# Mutating an antibody Fv against the type III effector Maj

The target is the type III effector Maj, and the sequence used here may be only one domain of it.

Target sequence: MAAIEKQYLYTPKAFSCGKVASPADKNQGSAKLFSFAKLNKLSKDTTLQCFGRYYREDVLKNPSGADHGNIRNFMEFGWDGVSFPDGLALKEK

The binder is an antibody Fv, a pair of heavy-chain and light-chain variable domains.

Starting design: VH: EVKLEESGGGLVQPGGSLKLSCAASGFTGSGAYMSWVRQTPDKRLELVAATVNYLNLTYYPDSVKGRFTISRDRAKNTLYLQMSSLKSEDTAMYYCTRLSYSGNIPTIYWGQGTLVTVSA VL: DIVMTQSQKFMSTSVGDRVTVTCKASQNIESELAWYQQKPGQSPKGLIYSASNRFSGVPDRFIGSGSGTDFTLTISNVQSGDLAEYFCQQDYNDLDTFGAGTKLELK

Folding the sequences together gives this model.
Amino acid sequence: MAAIEKQYLYTPKAFSCGKVASPADKNQGSAKLFSFAKLNKLSKDTTLQCFGRYYREDVLKNPSGADHGNIRNFMEFGWDGVSFPDGLALKEK
Amino acid sequence: EVKLEESGGGLVQPGGSLKLSCAASGFTGSGAYMSWVRQTPDKRLELVAATVNYLNLTYYPDSVKGRFTISRDRAKNTLYLQMSSLKSEDTAMYYCTRLSYSGNIPTIYWGQGTLVTVSA
Amino acid sequence: DIVMTQSQKFMSTSVGDRVTVTCKASQNIESELAWYQQKPGQSPKGLIYSASNRFSGVPDRFIGSGSGTDFTLTISNVQSGDLAEYFCQQDYNDLDTFGAGTKLELK
Repeated sequence: MAAIEKQYLYTPKAFSCGKVASPADKNQGSAKLFSFAKLNKLSKDTTLQCFGRYYREDVLKNPSGADHGNIRNFMEFGWDGVSFPDGLALKEK
Repeated sequence: EVKLEESGGGLVQPGGSLKLSCAASGFTGSGAYMSWVRQTPDKRLELVAATVNYLNLTYYPDSVKGRFTISRDRAKNTLYLQMSSLKSEDTAMYYCTRLSYSGNIPTIYWGQGTLVTVSA
Repeated sequence: DIVMTQSQKFMSTSVGDRVTVTCKASQNIESELAWYQQKPGQSPKGLIYSASNRFSGVPDRFIGSGSGTDFTLTISNVQSGDLAEYFCQQDYNDLDTFGAGTKLELK
């Protein structure tokens, strides 16, 4: 589930997910995916599936792990925990 | 100014078919999420179809699954709802909706609706 | 399906009053709840998204609150223009469902 880069303009954006805060130069793969999911009204579960192997393998099979903080916080806090104070990182062309 | 305009409603007999159109104008972009929501005579609202354009995902509740098909023509900026095997329960005002964002602020746009009456 | 229950079909109020519309979800939907207003002869209009955020242009006398299964829309200082039907809607999963609506009437 890669971002559809032909259809979106990407601008690095700060965001937070649960207890993880990311500046505009960090974790921009998650910034793109969360932005895409909001623009497309994806549910929590569908958004988690878009993380693909990182969610299914790295997070679900290692529930006490510390990697993939944004995925793990999204699992716990859902969309309530996601904030883009300077706007979403994607804009439809 | 942005606008959603539904058309194609009318009177149809049970078992019949009808195709609804929703023309979008004034929007930037092609619209990532669009849907059809109907309002029955008792004022209840029901999502009957939704599409996520860039993922080729479509969603239908069980009440219409297999009978209704959502599609779009990107060149005409138009959303469609093909309805078949219509029942009296499908009588409703059918609204087209579109989600749009400005920064992190969403807006849900609704058209004026098109009336579908299924009656013997 | 997630069932959204608005137990009050009708509510009577007066201009200047404070009224609270309730909505209950059949399961935890976190804060994935919207409120819509529909005036007679018009399409629905968004009021609240994510349980407590007002859509642009919505007066701050409309206050959404709640999470989990129990949600409220509070209208303070009711105006005559607020006499409408109010619907809650979950968008927690991909098959949005709506409450049956609560009609606000003038006494």

Numbering is sequential along each chain and follows no antibody scheme. Every structure and every effect on binding described here comes from computation, and none has been measured.

The site centres on the target's stretch from Phe36 to Thr46, which mixes hydrophobic side chains with lysines and neutral polar groups. Gln7, Tyr8, Trp79, Asp80 and the segment from Phe84 to Lys93 also contribute.

In the starting design, heavy-chain CDR-H1 meets target Asn40, Lys41 and Glu92, CDR-H2 covers the area around Tyr8, Phe36 and Leu42, and CDR-H3 reaches Lys38, Leu39 and Leu88. Light-chain CDR-L1 faces target Lys44, Trp79 and Asp80, while CDR-L3 meets Lys41, Ser43 and Thr46. Each step mutates the running best and is compared with it.

## Step 1: heavy-chain Val52→Thr / light-chain Asp91→Asn / Asp96→Thr

Heavy-chain Val52→Thr with light-chain Asp91→Asn / Asp96→Thr is predicted to be beneficial, and the variant becomes the running best. In CDR-H2, Thr52 keeps the valine's contact with target Asn40 but lets go of Leu42. In CDR-L3, the hold on target Lys41 changes hands: the Asp96 salt bridge disappears, while position 91, previously marginal, now hydrogen-bonds to the lysine.

Elsewhere in the heavy chain, the Asn53 backbone bonds to target Asn40, Gly103 pairs backbone to backbone with target Leu88, and Ala32 meets target Leu39, although Leu55 loses target Leu42. The new hydrogen bonds may outweigh the lost salt bridge, but no single mutation can be credited.

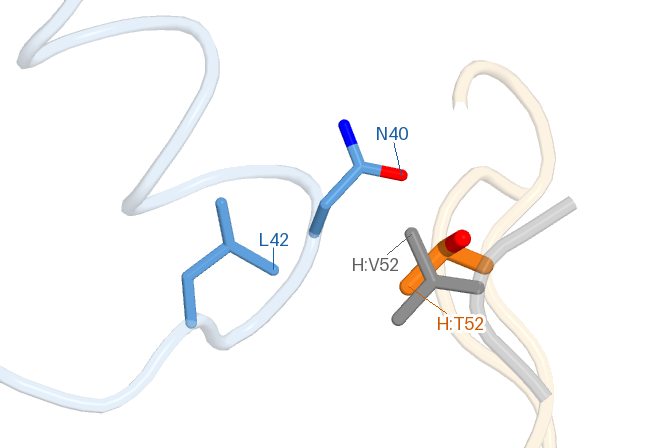
Heavy-chain Val52→Thr beside target Asn40 and Leu42, with the old side chain in gray, the new one in orange and target residues in blue. The close-ups each come from a single predicted structure, whose polar contacts are dashed; the text follows the consensus of the predictions, so the two can differ.

## Step 2: heavy-chain Ala32→Pro

Heavy-chain Ala32→Pro leaves computed binding about where it was, so alanine stays. This CDR-H1 alanine rests against target Leu39 and Asn40 and bonds to target Glu92 through its backbone. Proline, which has no backbone NH, loses that bond but touches Glu92 as well as Leu39 and Asn40. The added packing may offset the loss.

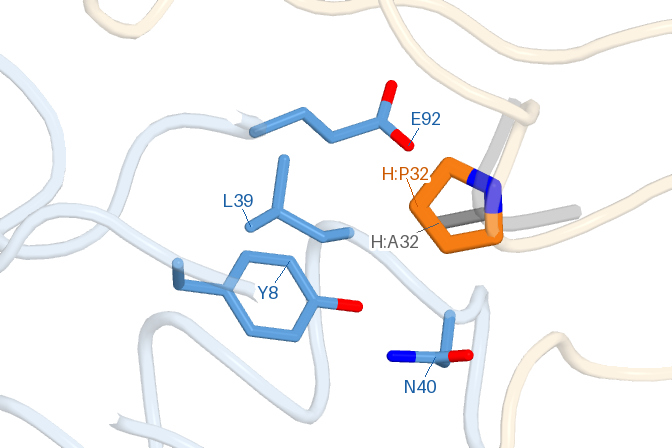
Heavy-chain Ala32→Pro with target Tyr8, Leu39, Asn40 and Glu92.

## Step 3: heavy-chain Leu99→Val / Tyr101→Thr / light-chain Glu32→Pro

With heavy-chain Leu99→Val / Tyr101→Thr and light-chain Glu32→Pro, computed binding goes down sharply, and the set is dropped. In the running best, CDR-H3 Leu99 lies against target Lys41, and Tyr101 covers target Lys38, Leu39 and Leu88. Light-chain Glu32 leans on target Trp79, close to the like charge of Asp80.

The variant cannot be placed reliably on the target, so its contacts are unknown. Smaller CDR-H3 side chains could leave gaps and proline could distort CDR-L1, but this step cannot separate those effects.

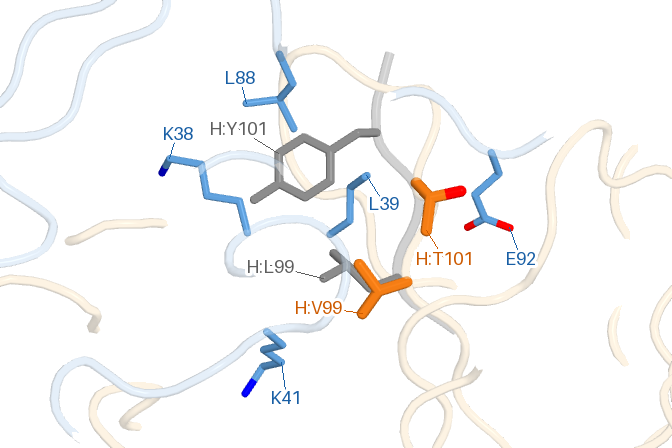
Heavy-chain Tyr101→Thr / Leu99→Val, laid onto the earlier design's pose, with target Lys38, Leu39, Lys41 and Leu88.

## Step 4: light-chain Tyr92→Asp

Light-chain Tyr92→Asp is expected to hurt and is not kept. Either residue at this CDR-L3 position only grazes target Ser43 and Lys44, so direct contacts do not explain the result. Light-chain Glu30 does end up near target Asp80, which suggests some charge repulsion. The tyrosine may also help support the binder's own loops.

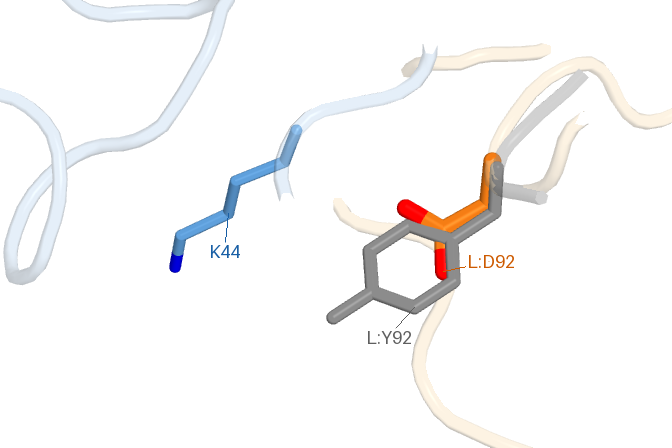
Light-chain Tyr92→Asp near target Lys44.

## Step 5: heavy-chain Tyr54→Gln

Heavy-chain Tyr54→Gln is predicted to be neutral, and the running best is unchanged. The CDR-H2 tyrosine sits against target Gln7 and Tyr8. Glutamine keeps those contacts, reaches target Phe36 and hydrogen-bonds to Gln7. In this setting, a flexible amide appears able to stand in for the ring.

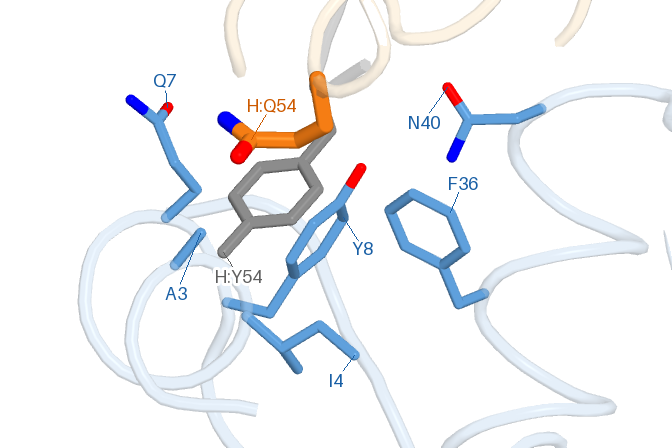
Heavy-chain Tyr54→Gln among target residues including Gln7, Tyr8 and Phe36.

## Step 6: heavy-chain Gly29→Ala / light-chain Asn93→Asp / Asp94→Leu

Combining heavy-chain Gly29→Ala with light-chain Asn93→Asp / Asp94→Leu is predicted to be strongly deleterious, and none is carried forward. Heavy-chain Gly29 only skirts target Glu92 and Lys93, as light-chain Asn93 does target Ser43. Light-chain Asp94 is more closely engaged, hydrogen-bonding to the backbone of target Ser43 and the side chains of Ser43 and Thr46.

No trustworthy model of the new complex emerges. Leucine cannot make those bonds and is the likeliest cause, though it is not isolated here.

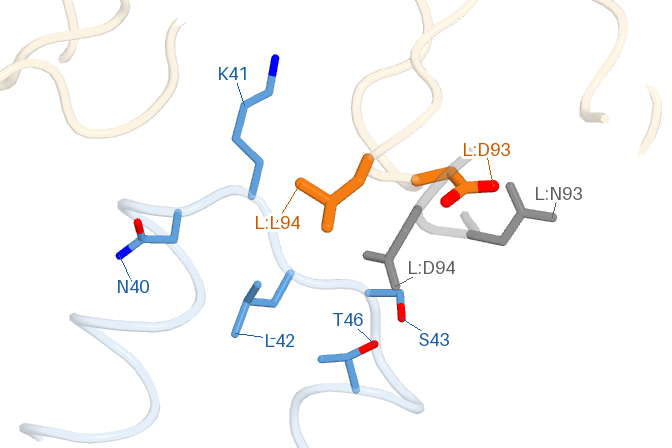
Light-chain Asp94→Leu / Asn93→Asp with target Asn40 through Ser43 and Thr46.

## Step 7: heavy-chain Tyr101→Thr

On its own, heavy-chain Tyr101→Thr is expected to hurt badly, so tyrosine remains. The binder's position becomes uncertain. Threonine is probably too short to span target Leu39, Leu88 and the aliphatic part of Lys38 as the ring does. This mutation is enough to produce a large loss like that of step 3, which does not show that its companions there are harmless.

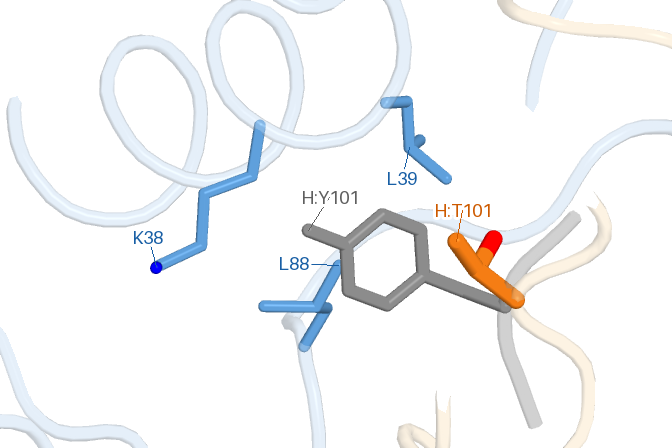
Heavy-chain Tyr101→Thr, laid onto the earlier design's pose, with target Lys38, Leu39 and Leu88.

## Step 8: heavy-chain Tyr101→Leu

Heavy-chain Tyr101→Leu sends computed binding far down and is discarded. Leucine might seem a reasonable partner for the nonpolar surface of target Lys38, Leu39 and Leu88, yet the variant finds no dependable binding mode. Taken with the threonine result, this suggests that hydrophobicity alone is insufficient, and that the patch needs tyrosine's reach or broad, flat face.

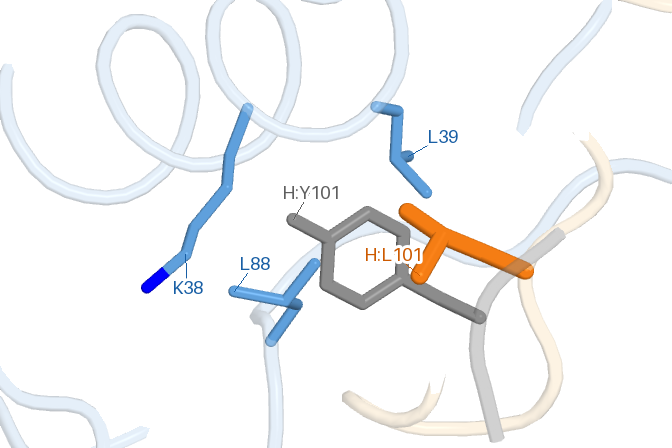
Heavy-chain Tyr101→Leu beside target Lys38, Leu39 and Leu88.

## Step 9: light-chain Asp94→Leu

Light-chain Asp94→Leu alone is predicted to be highly deleterious, and aspartate is retained. The carboxylate accepts hydrogen bonds from target Ser43 and Thr46, whereas leucine would presumably leave those donors without a partner. The variant's modelled placement is too uncertain to confirm this, but the mutation suffices for a loss on the scale of step 6.

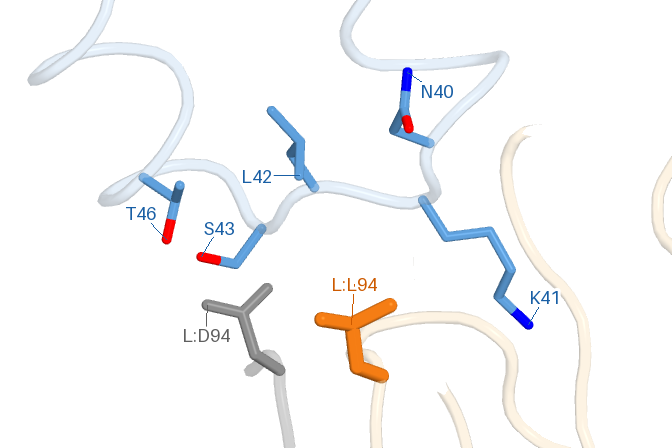
Light-chain Asp94→Leu with target Asn40 through Ser43 and Thr46.

## Step 10: heavy-chain Asn104→Asp

Heavy-chain Asn104→Asp is expected to make little difference and is not adopted. Both residues at this CDR-H3 position hydrogen-bond to the backbone of target Phe84, while packing shifts from target Gly87 to Phe84. Their similar shape and shared bond seem to matter more than charge.

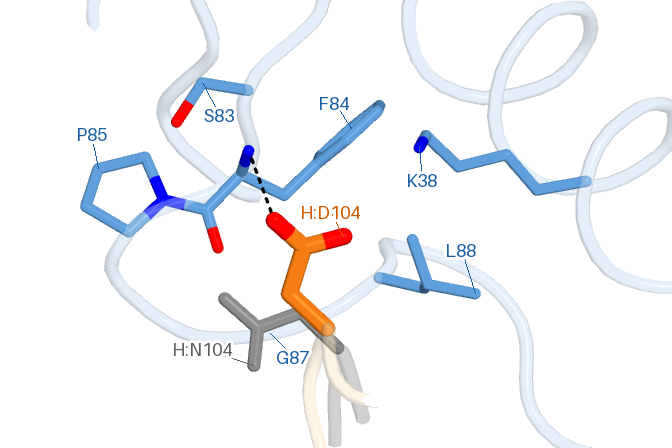
Heavy-chain Asn104→Asp among target residues including Phe84, Pro85, Gly87 and Leu88.

## Step 11: heavy-chain Ala32→His / light-chain Glu32→Met / Tyr92→Glu

When heavy-chain Ala32→His joins light-chain Glu32→Met / Tyr92→Glu, computed binding goes down, and the running best stands. The new contacts cannot be read with confidence. Histidine may crowd the space that alanine occupies by target Leu39 and Asn40. Methionine would remove a like charge near target Asp80, but any benefit is hidden in the combination. Replacing light-chain Tyr92 with an acid echoes step 4, although its share of this loss is unknown.

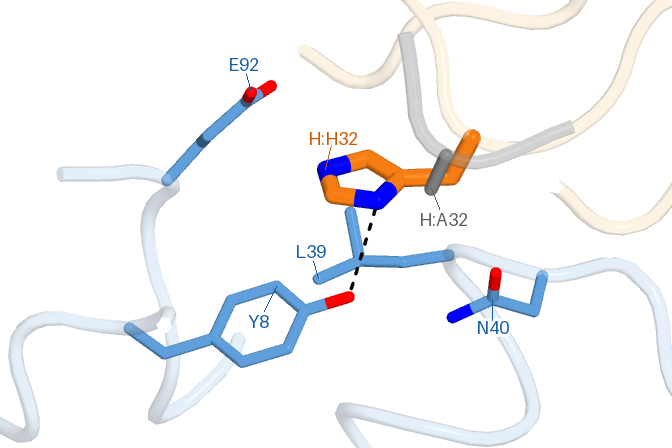
Heavy-chain Ala32→His with target Tyr8, Leu39, Asn40 and Glu92.

## Step 12: heavy-chain Tyr33→Thr / Leu55→Tyr / Leu99→Val

Heavy-chain Tyr33→Thr / Leu55→Tyr / Leu99→Val is expected to hurt severely and is set aside. Beforehand, Tyr33 lies over target Asn40 and Lys41, Leu99 also meets Lys41, and Leu55 touches target Phe36. Afterwards, the model settles on no convincing arrangement.

Shortening both neighbours of target Lys41 may remove useful packing, or the bulkier residue at heavy-chain 55 may fit poorly. Leu99→Val also appears in step 3, but neither step isolates it.

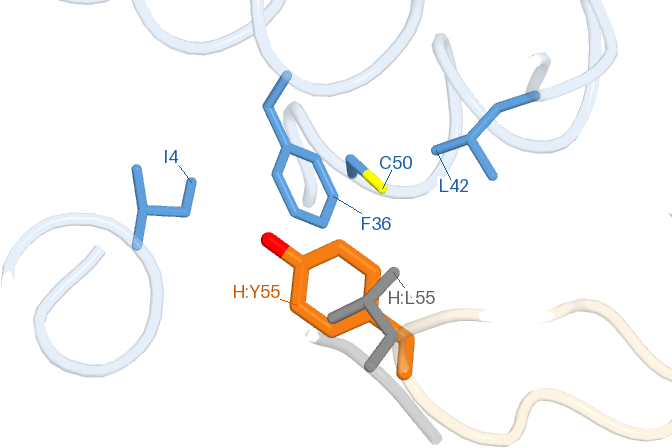
Heavy-chain Leu55→Tyr with target Ile4, Phe36, Leu42 and Cys50.

## Step 13: heavy-chain Ala32→Gly

For heavy-chain Ala32→Gly the prediction is neutral, and alanine again stays. Glycine makes only glancing contact with target Leu39, Asn40 and Glu92, where alanine packs and forms a backbone bond. Since glycine and proline are both tolerated, alanine's particular contacts probably contribute little.

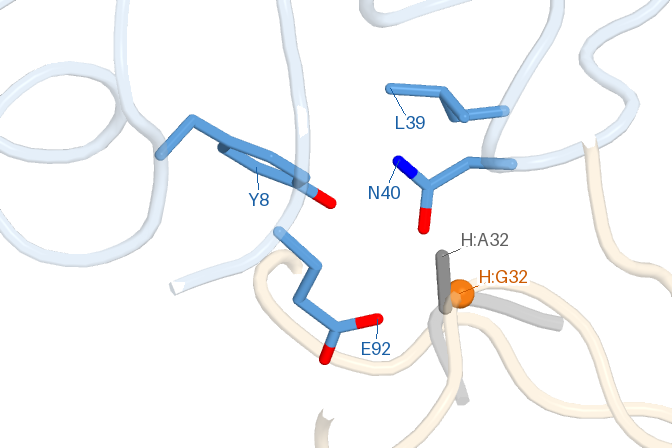
Heavy-chain Ala32→Gly with target Tyr8, Leu39, Asn40 and Glu92.

## Step 14: heavy-chain Leu57→Tyr

With heavy-chain Leu57→Tyr, computed binding goes up, giving a new running best. The leucine only brushes target Leu42 and Thr46, and the tyrosine has no lasting target contact, so the effect appears indirect.

Its CDR-H2 neighbours do change partners. Heavy-chain Asn53 gains a hydrogen bond to target Tyr8, Tyr54 leaves target Gln7 for Leu42 and Thr46, and Leu55 releases target Phe36. The larger residue may favor a loop position that seats Tyr54 on a more hydrophobic surface.

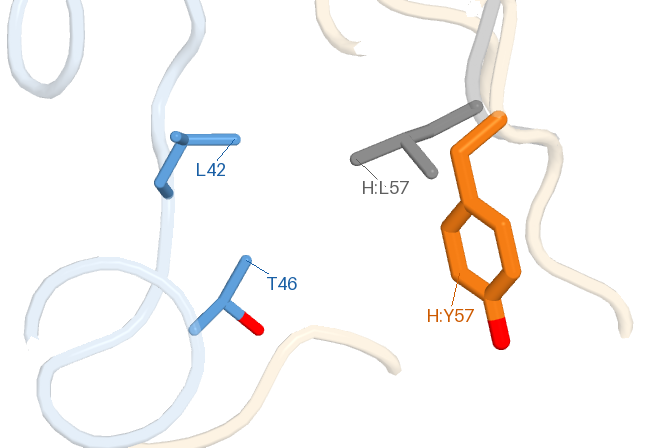
Heavy-chain Leu57→Tyr with target Leu42 and Thr46.

## Step 15: heavy-chain Asn53→Asp

Heavy-chain Asn53→Asp is expected to help and joins the running best. Aspartate preserves the hydrogen bond to target Tyr8 and the backbone bond to target Asn40, and adds contact with target Phe36. Heavy-chain Ala32 meanwhile comes away from target Leu39 and Asn40, contacts that step 13 suggests are dispensable. A carboxylate may accept the Tyr8 hydroxyl's hydrogen bond more strongly than an amide does, which together with the new packing could explain the gain.

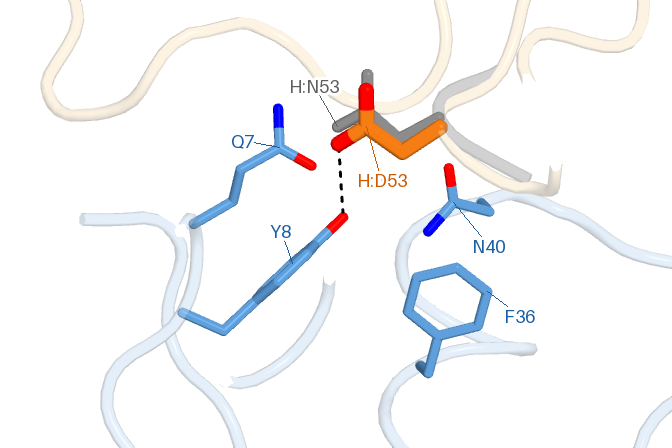
Heavy-chain Asn53→Asp with target Gln7, Tyr8, Phe36 and Asn40.

## Final design: heavy-chain Val52→Thr / Asn53→Asp / Leu57→Tyr / light-chain Asp91→Asn / Asp96→Thr

The best design overall carries the mutations of steps 1, 14 and 15. Its predicted binding is far better than that of the start, and its interface is modelled with moderate confidence.

Final design: VH: EVKLEESGGGLVQPGGSLKLSCAASGFTGSGAYMSWVRQTPDKRLELVAATTDYLNYTYYPDSVKGRFTISRDRAKNTLYLQMSSLKSEDTAMYYCTRLSYSGNIPTIYWGQGTLVTVSA VL: DIVMTQSQKFMSTSVGDRVTVTCKASQNIESELAWYQQKPGQSPKGLIYSASNRFSGVPDRFIGSGSGTDFTLTISNVQSGDLAEYFCQQNYNDLTTFGAGTKLELK

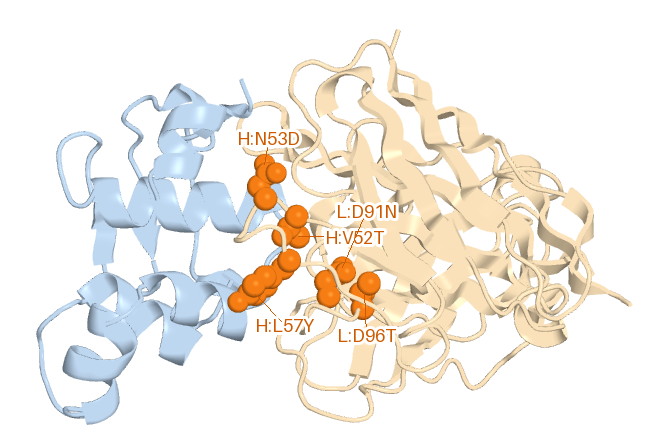
The whole final complex, with the target in pale blue, the binder in pale orange and the side chains that differ from the start as orange spheres.

## What this target wants from a binder

The predictions most clearly favor keeping two anchors: tyrosine at heavy-chain 101, across target Lys38, Leu39 and Leu88, and aspartate at light-chain 94, bonded to target Ser43 and Thr46. Threonine or leucine at the first, or leucine at the second, brings a large predicted loss.

In CDR-H2, they favor Asp53 facing target Tyr8, and Tyr57 in an apparently supporting role. With these in place, heavy-chain Tyr54 lies on target Phe36, Leu42, Thr46 and Cys50, so its earlier tolerance of glutamine may no longer hold. Heavy-chain Thr52 and light-chain Asn91 and Thr96 are favored as a group, in which a neutral hydrogen-bond partner serves target Lys41.

Heavy-chain 32 accepts glycine, alanine or proline, and heavy-chain 104 accepts asparagine or aspartate, with little computed difference. The predictions argue against an acid in place of light-chain Tyr92. More tentatively, because the evidence comes only from combined mutations, they also argue against shrinking heavy-chain Tyr33 and Leu99 around target Lys41.